The binder covers an exposed β-strand edge on a bacterial SCP domain-containing protein, together with the loops and helices on either side. This surface offers backbone groups for strand pairing, bordered by aromatic rings, histidines and scattered charges. All structures and binding effects described here are computed, and none has been tested experimentally.

Target sequence: MLDLTNAARAQGRTCGATAYAAAPALTLNTQLGQAAQGHAADMAAQNYFSHTSKDGRTAGQRIAAAGYAYRTWGENIIAGQPTAQAAVDGWLKSEGHCKNIMNPNFRELGVGYAYKSGTEFGHYWVQNLGTR

Starting 94-residue minibinder: LPEWQPVPVREYPFRDLAAAAKELARELVGEDIEVLFIAADIITEEDEGAPDHAGATVFVRDPETGITYPVDSLWRLEGDRIYLEAVRKYEDDQ

Predicted starting complex, target first:
């Protein structure tokens, strides 16, 4: 996921009608990763797809609870894509997700993935982006 | 990409964004669509604090033509409620 996200950021691209220059490479952050993985696991375990957890927490609350003292954050979620490449490709086809990926203000990345047979989508991906 | 299509306001709880986006996809493409995958995004801006917009994209396949359509929706977010601002449908050209 990190390498695929950074490959997308390494070249200029247009998200909808907005042109983005190449953005600096992201680095993994353990706290963003804990928030992202916890949410991916919850969505798969409880068979739902939302930025709001079953326990009522928002993405910002999950990131803060993991100890990440954000200045800014973003969250991309996708369900139904069986590989990290398919997840990134799916996000890049969407203007809002493409803008999150290409945002030059983000410096750090956390990734979550869960699979559960019998859920609506099977595969659940979370991409938390942040700046401190 | 086609231009965003403004629509009459629809209001939902934020946790219902995915269900609302799927219903929009059925209205714009057809009741018999196959939902392939779904994506959602939110962001905070450095100077704004809480997020004020959310987006969803539902990727659907029309079973009659085999064509895949991303259906985008843009929502204003206030507290735990979302308000539909715009939609669009386009063909996935790869």
């Amino acid at each position: 996921m990190l390498d695929l996200t950074n490959a997308a950021r390494a070249q200029g691209r247009t998200c909808g009608a907005t042109a983005y220059a190449a953005a600096p490479a992201l680095t993994l952050n353990t706290q963003l990763g804990q928030a992202a993985q916890g949410h991916a696991a919850d969505m798969a375990a409880q068979n739902y797809f939302s930025h709001t957890s079953k326990d009522g927490r928002t993405a910002g609350q999950r990131i803060a609870a993991a100890g990440y003292a954000y200045r800014t954050w973003g969250e991309n979620i996708i369900a139904g894509q069986p590989t990290a490449q398919a997840a990134v490709d799916g996000w890049l086809k969407s203007e809002g997700h493409c803008k999150n990926i290409m945002n030059p203000n983000f410096r750090e990345l956390g990734v979550g993935y869960a699979y559960k047979s019998g859920t609506e989508f099977g595969h659940y991906w979370v991409q938390n982006l942040g700046t401190r | 990409l086609p231009e965003w299509q403004p629509v009459p306001v629809r209001e939902y709880p934020f946790r219902d964004l995915a269900a609302a986006a799927k219903e929009l996809a059925r209205e714009l493409v057809g009741e018999d669509i196959e939902v392939l995958f779904i994506a959602a995004d939110i962001i905070t801006e450095e100077d704004e604090g809480a997020p004020d917009h959310a987006g969803a994209t539902v990727f659907v396949r029309d079973p009659e033509t085999g064509i895949t359509y991303p259906v985008d929706s843009l929502w204003r977010l206030e507290g735990d409620r979302i308000y539909l601002e715009a939609v669009r449908k386009y063909e996935d050209d790869q």

The binder's second strand runs antiparallel to the target's edge, with binder residues 38, 40, 42 and 44 pairing with target A79, I77, E75 and W73. Each design is compared with the parent sequence, meaning the best one so far.

## Design 1: K22V + A40P + E46R

Binder K22, in the first helix, forms a salt bridge with target E120 and touches F121. A40 sits against target F49, H51 and I77, while loop residue E46 pairs with target R71. The combination is predicted to be severely damaging, and no reliable complex emerges. Proline lacks the amide hydrogen used in strand pairing, and neither other replacement can keep its salt bridge, so all three are suspects.

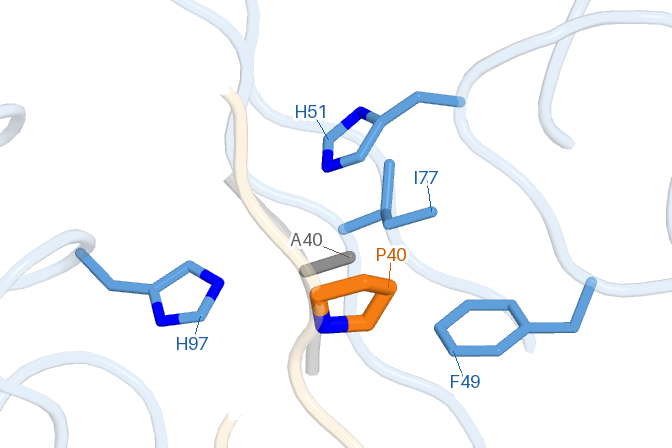
A40P beside target F49, H51, I77 and H97, with the old side chain gray, the new one orange and target residues blue. Each close-up shows one of several predicted models, with close polar atoms joined by dashes; some don't hold up in repeat predictions, and the text doesn't count them.

## Design 2: K22N + I38K + A39Y

K22 changes again, along with two strand residues: I38, which rests on target F49 and F121, and A39, which meets target I78 and H97. Modeling finds this strongly damaging and cannot place the binder with confidence. A charge among aromatic rings, a bulky tyrosine or the missing salt bridge could each contribute.

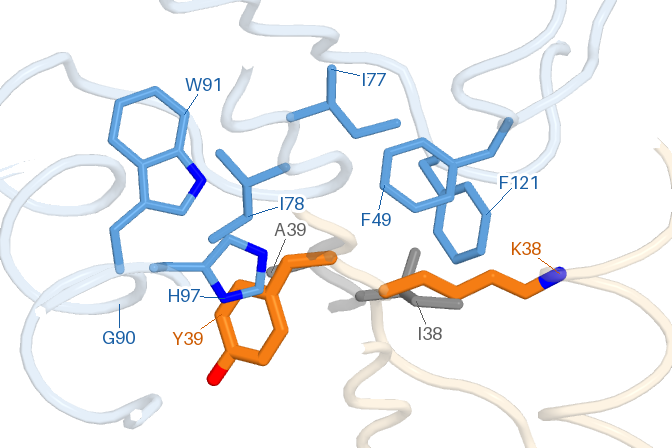
A39Y and I38K near target F49, I78, H97 and F121.

## Design 3: Y90I

In the binder's fifth strand, Y90 hydrogen-bonds to the backbone of target K93. Isoleucine is predicted to be tolerated, with no real gain, so the parent sequence stays. I90 only grazes target K93, and binder D92 loses its salt bridge to that lysine, suggesting that these contacts matter little.

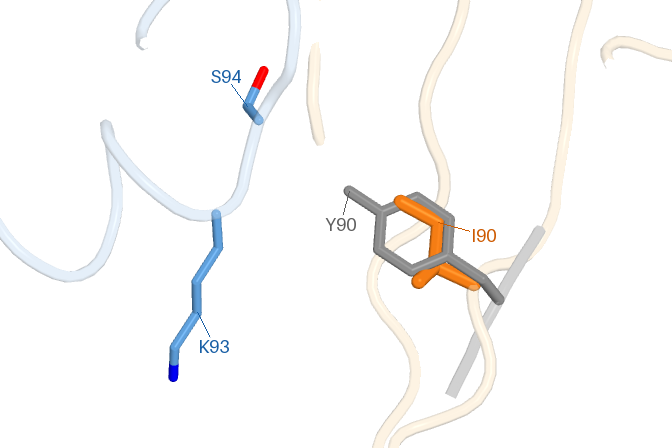
Y90I beside target K93 and S94.

## Design 4: A39L

This time the binder alanine facing target I78 and H97 changes alone. The predicted effect is damaging. Leucine additionally reaches target G90 and W91, but binder L1 and I43 lose their packing. A larger side chain here may shift the binder's overall fit.

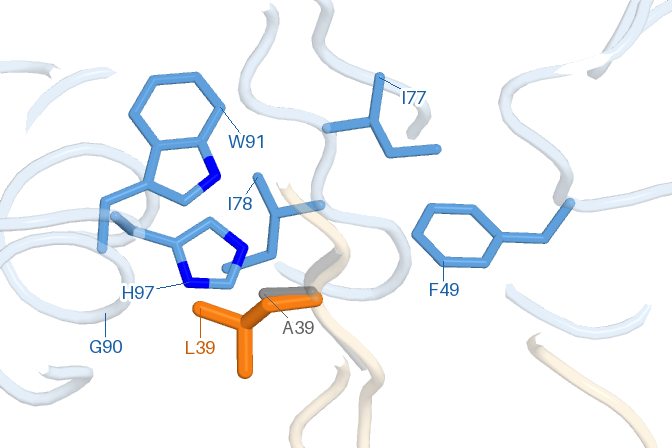
A39L among target I78, G90, W91 and H97.

## Design 5: R15Q + I38Y + T57Q

Binder loop residue R15 touches target T52, I38 lies against target F49 and F121, and third-strand T57 hydrogen-bonds to target S94. Together the mutations are predicted to be highly damaging. All three keep their partners, but Q57 lacks the hydrogen bond, and binder L1 and I43 again lose contact. These modest changes do not readily explain so large a drop.

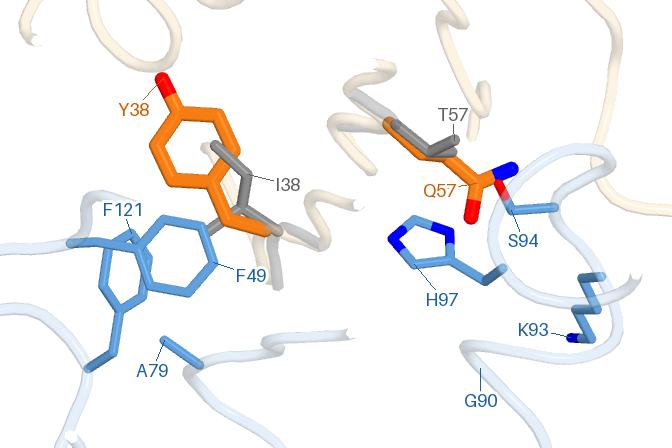
I38Y and T57Q with target F49, A79, S94 and F121.

## Design 6: A39G

Glycine removes the binder methyl group that meets target I78 and H97. This is computed to be tolerated, leaving the parent sequence in place. G39 makes only glancing contacts, and binder D41 loses a backbone hydrogen bond to target H97. Staying small seems more important here than the methyl's packing.

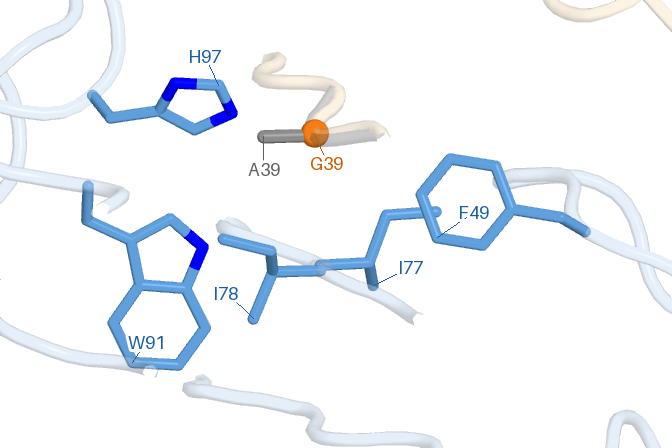
A39G near target F49, I77, I78 and H97.

## Design 7: A18G + K22R + A39G

A39G returns with two binder helix mutations, at A18, which skims target F49, and K22, the partner of target E120. The prediction is essentially unchanged, so the set is tolerated but not kept. Arginine preserves the salt bridge and the contact with target F121, as suits another long, positive side chain. Binder A40 loses its hydrogen bond to target H51 without evident cost.

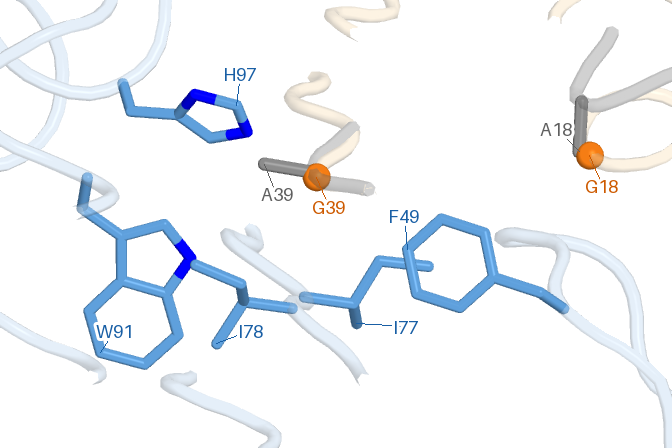
A39G and A18G with target F49, I78 and H97.

## Design 8: I42T

Binder strand residue I42 lies against target H51, W73 and E75. Threonine is predicted to be advantageous, and it enters the parent sequence. It retains the backbone bonds to target E75 and N100 and the contacts with both rings, giving up only the packing against E75. A smaller, polar residue may suit that acidic neighbor better, while its β-branching still favors a strand.

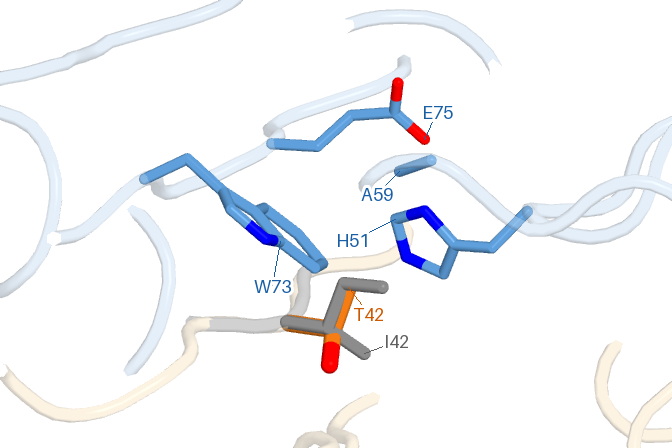
I42T among target H51, W73 and E75.

## Design 9: A40F

Binder A40 nestles against target F49, H51 and I77. Placing a phenyl ring here is expected to be damaging. F40 adds contact with target S50 but loses the backbone bond to H51, and binder K22 leaves target F121. Design 7 tolerates losing that same bond, so crowding is the likelier cause.

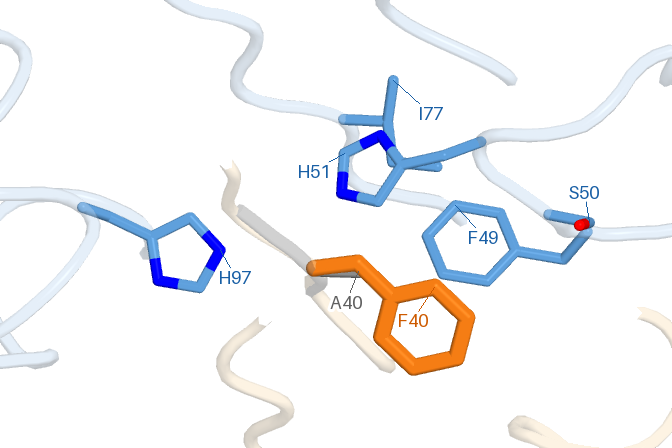
A40F against target F49, S50, H51 and I77.

## Design 10: T44N

Near the end of the binder's pairing strand, T44 touches target T72 and W73. Asparagine is modeled as neutral, tolerated but not adopted. Its backbone bonds to both residues persist, although packing on T72 goes and binder P51 leaves target W73. The backbone probably does most of the work here.

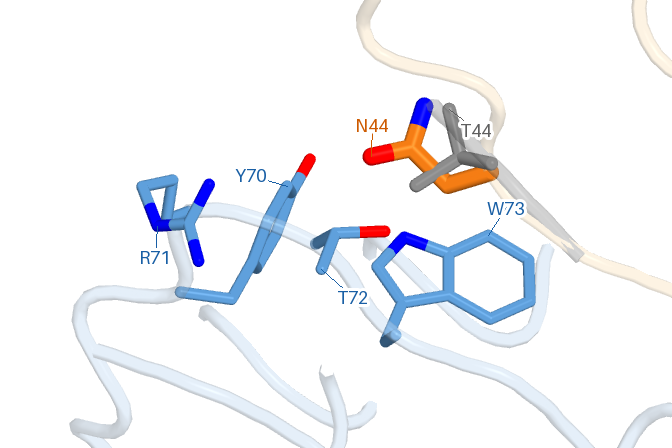
T44N beside target R71, T72 and W73.

## Design 11: F37L + A39R + A40L

Binder F37 covers target I78, G80 and Q81, next to the two strand alanines that face target I78 and I77. Replacing all three is predicted to be damaging. L37 keeps only target I78, R39 reaches the backbone of target G90, and L40 loses the bond to target H51. This fits a preference for small residues at 39 and 40, though the lost ring may also count.

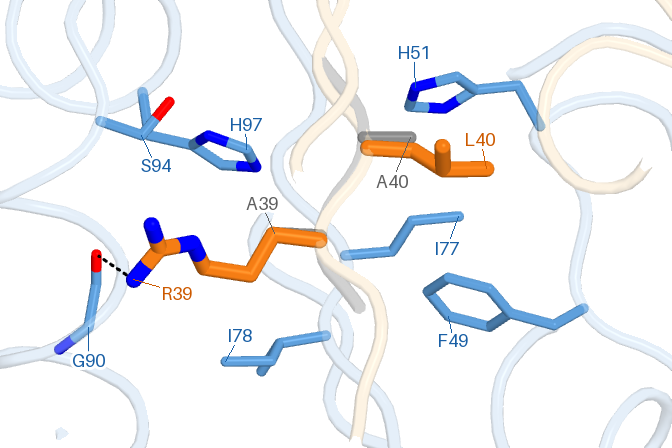
A40L and A39R with target F49, H51, I78 and G90.

## Design 12: L1Q + I43A + E46L

The binder's terminal L1 touches target G16, strand residue I43 rests on target G74 and F106, and E46 pairs with target R71. The trio is computed to be advantageous and joins I42T in the parent sequence.

Q1 keeps its contact, A43 hardly reaches the target, and L46 lies along target R71 and T72. Binder D47 takes over the salt bridge to R71 and also pairs with its backbone, while binder T44 gains a hydrogen bond to target T72. Extended strand pairing plausibly explains the gain, but no single mutation can be credited.

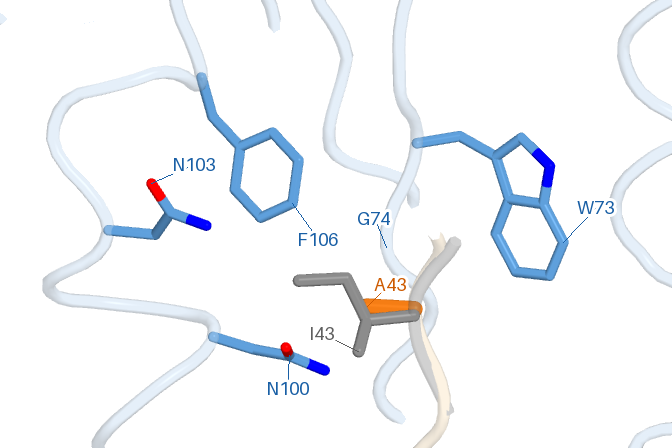
I43A near target W73, G74, N100 and F106.

## Design 13: F14L + T42R + R88N

Binder loop residue F14 and strand residue T42 both touch target H51, and fifth-strand R88 forms a salt bridge with target E95. The predicted result is severely damaging. L14 leaves H51, N88 finds no stable partner, and binder D47 and P51 lose their holds on target R71 and W73. R42 keeps threonine's contacts, so the harm may lie elsewhere or come indirectly from its bulk.

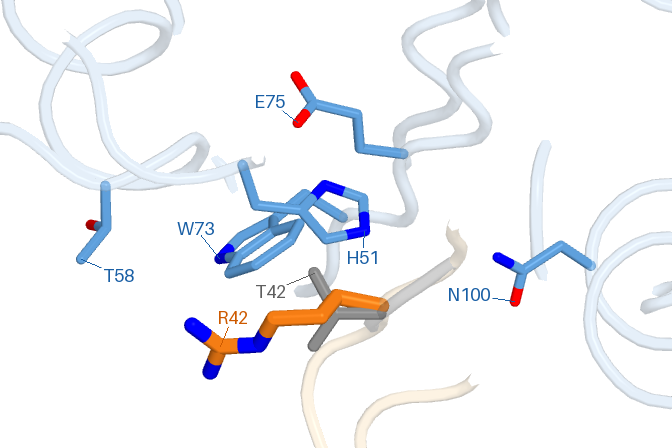
T42R among target H51, W73, E75 and N100.

## Design 14: D41I

Midway along the binder's pairing strand, D41 sits against target G96 and H97, its backbone bonded to target H51 and H97. Isoleucine is predicted to be strongly damaging. It keeps those contacts and adds target N100, but binder W4, T42 and T44 lose hydrogen bonds to target E95, N100 and T72, respectively. A branched, nonpolar group may disturb this polar site.

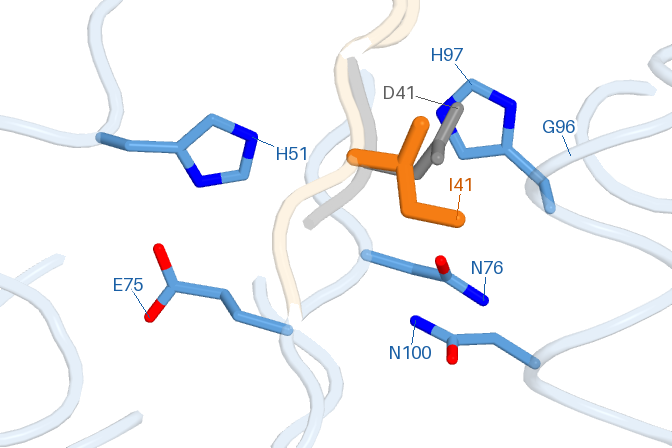
D41I beside target H51, G96, H97 and N100.

## Design 15: D41H

The same binder aspartate, against target G96 and H97, now becomes histidine. Modeling rates this as tolerated, level with the parent sequence, which keeps D41. Contacts are unchanged. Read alongside D41I, this suggests that polarity or shape matters more than negative charge.

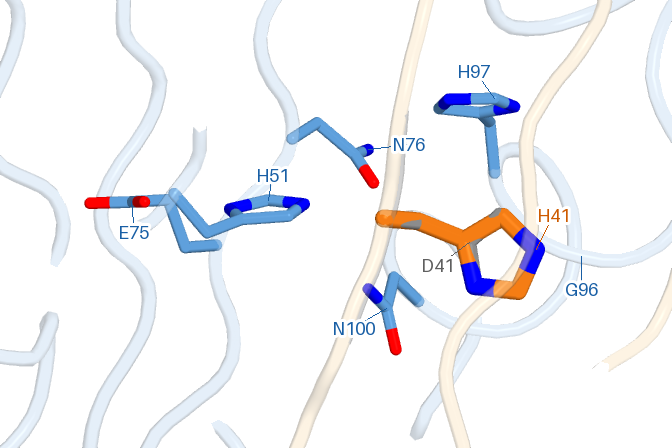
D41H beside target H51, G96, H97 and N100.

## Design 16: Q1T + K22W + A43V

Binder Q1 touches target G16, K22 pairs with target E120, and A43 just brushes target G74 and its surroundings. These mutations are expected to be damaging. T1 holds its contact, W22 leans on target E120 and F121, and V43 meets target G74. The added packing may not repay the lost salt bridge, though the effects cannot be separated.

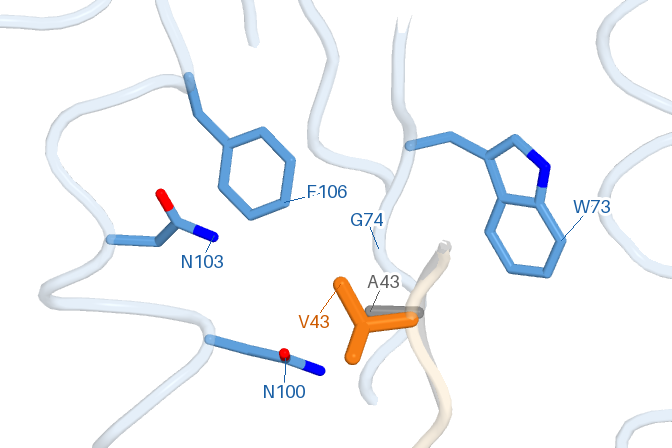
A43V near target W73, G74 and F106.

## Design 17: P51E

Binder P51, in the loop after the pairing strand, rests on target W73. Glutamate is predicted to be damaging. It makes no lasting target contact, and binder L46 and D47 both release target R71. Proline's rigid ring probably helps position the whole loop.

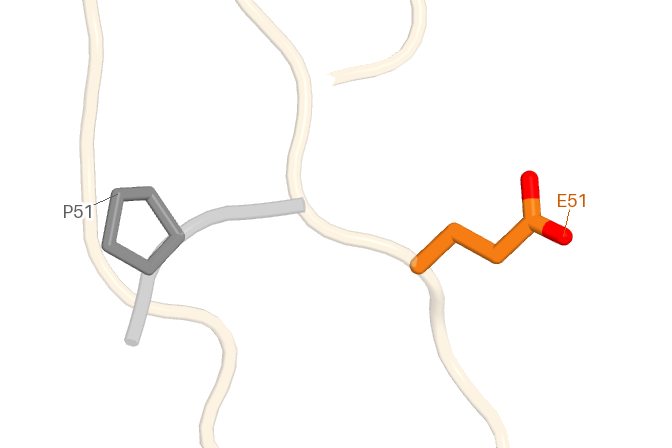
P51E, with the old binder overlaid on the new pose and no target residue close enough to draw.

## The resulting sequence

The best overall is design 12, carrying L1Q + I42T + I43A + E46L. Together these are predicted to be highly advantageous over the start, and the interface is modeled with confidence.

Final sequence: QPEWQPVPVREYPFRDLAAAAKELARELVGEDIEVLFIAADTATELDEGAPDHAGATVFVRDPETGITYPVDSLWRLEGDRIYLEAVRKYEDDQ

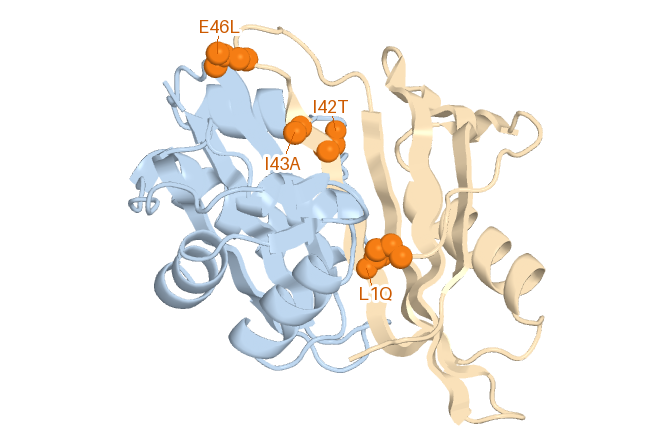
The final complex, with the target pale blue, the binder pale orange and the mutated side chains as orange spheres.

## What this target wants

The predictions favor a binder whose backbone pairs with the target from A79 to R71, through binder positions 38, 40, 42, 44 and 47. Along that stretch they favor alanine or glycine at 39, alanine at 40, aspartate or histidine at 41, and threonine at 42. Hydrophobic F37 and I38 are retained, and A43 with L46 accompanies the longer pairing, although these positions are tested only in combinations.

Around the strand, the models favor binder P51 and, less certainly, a positive residue at 22 and keeping F14, T57 and R88. They argue against bulk at 39 or 40, isoleucine at 41, glutamate at 51 and probably proline within the paired strand. Extra side-chain contacts alone are a poor guide to predicted binding on this surface.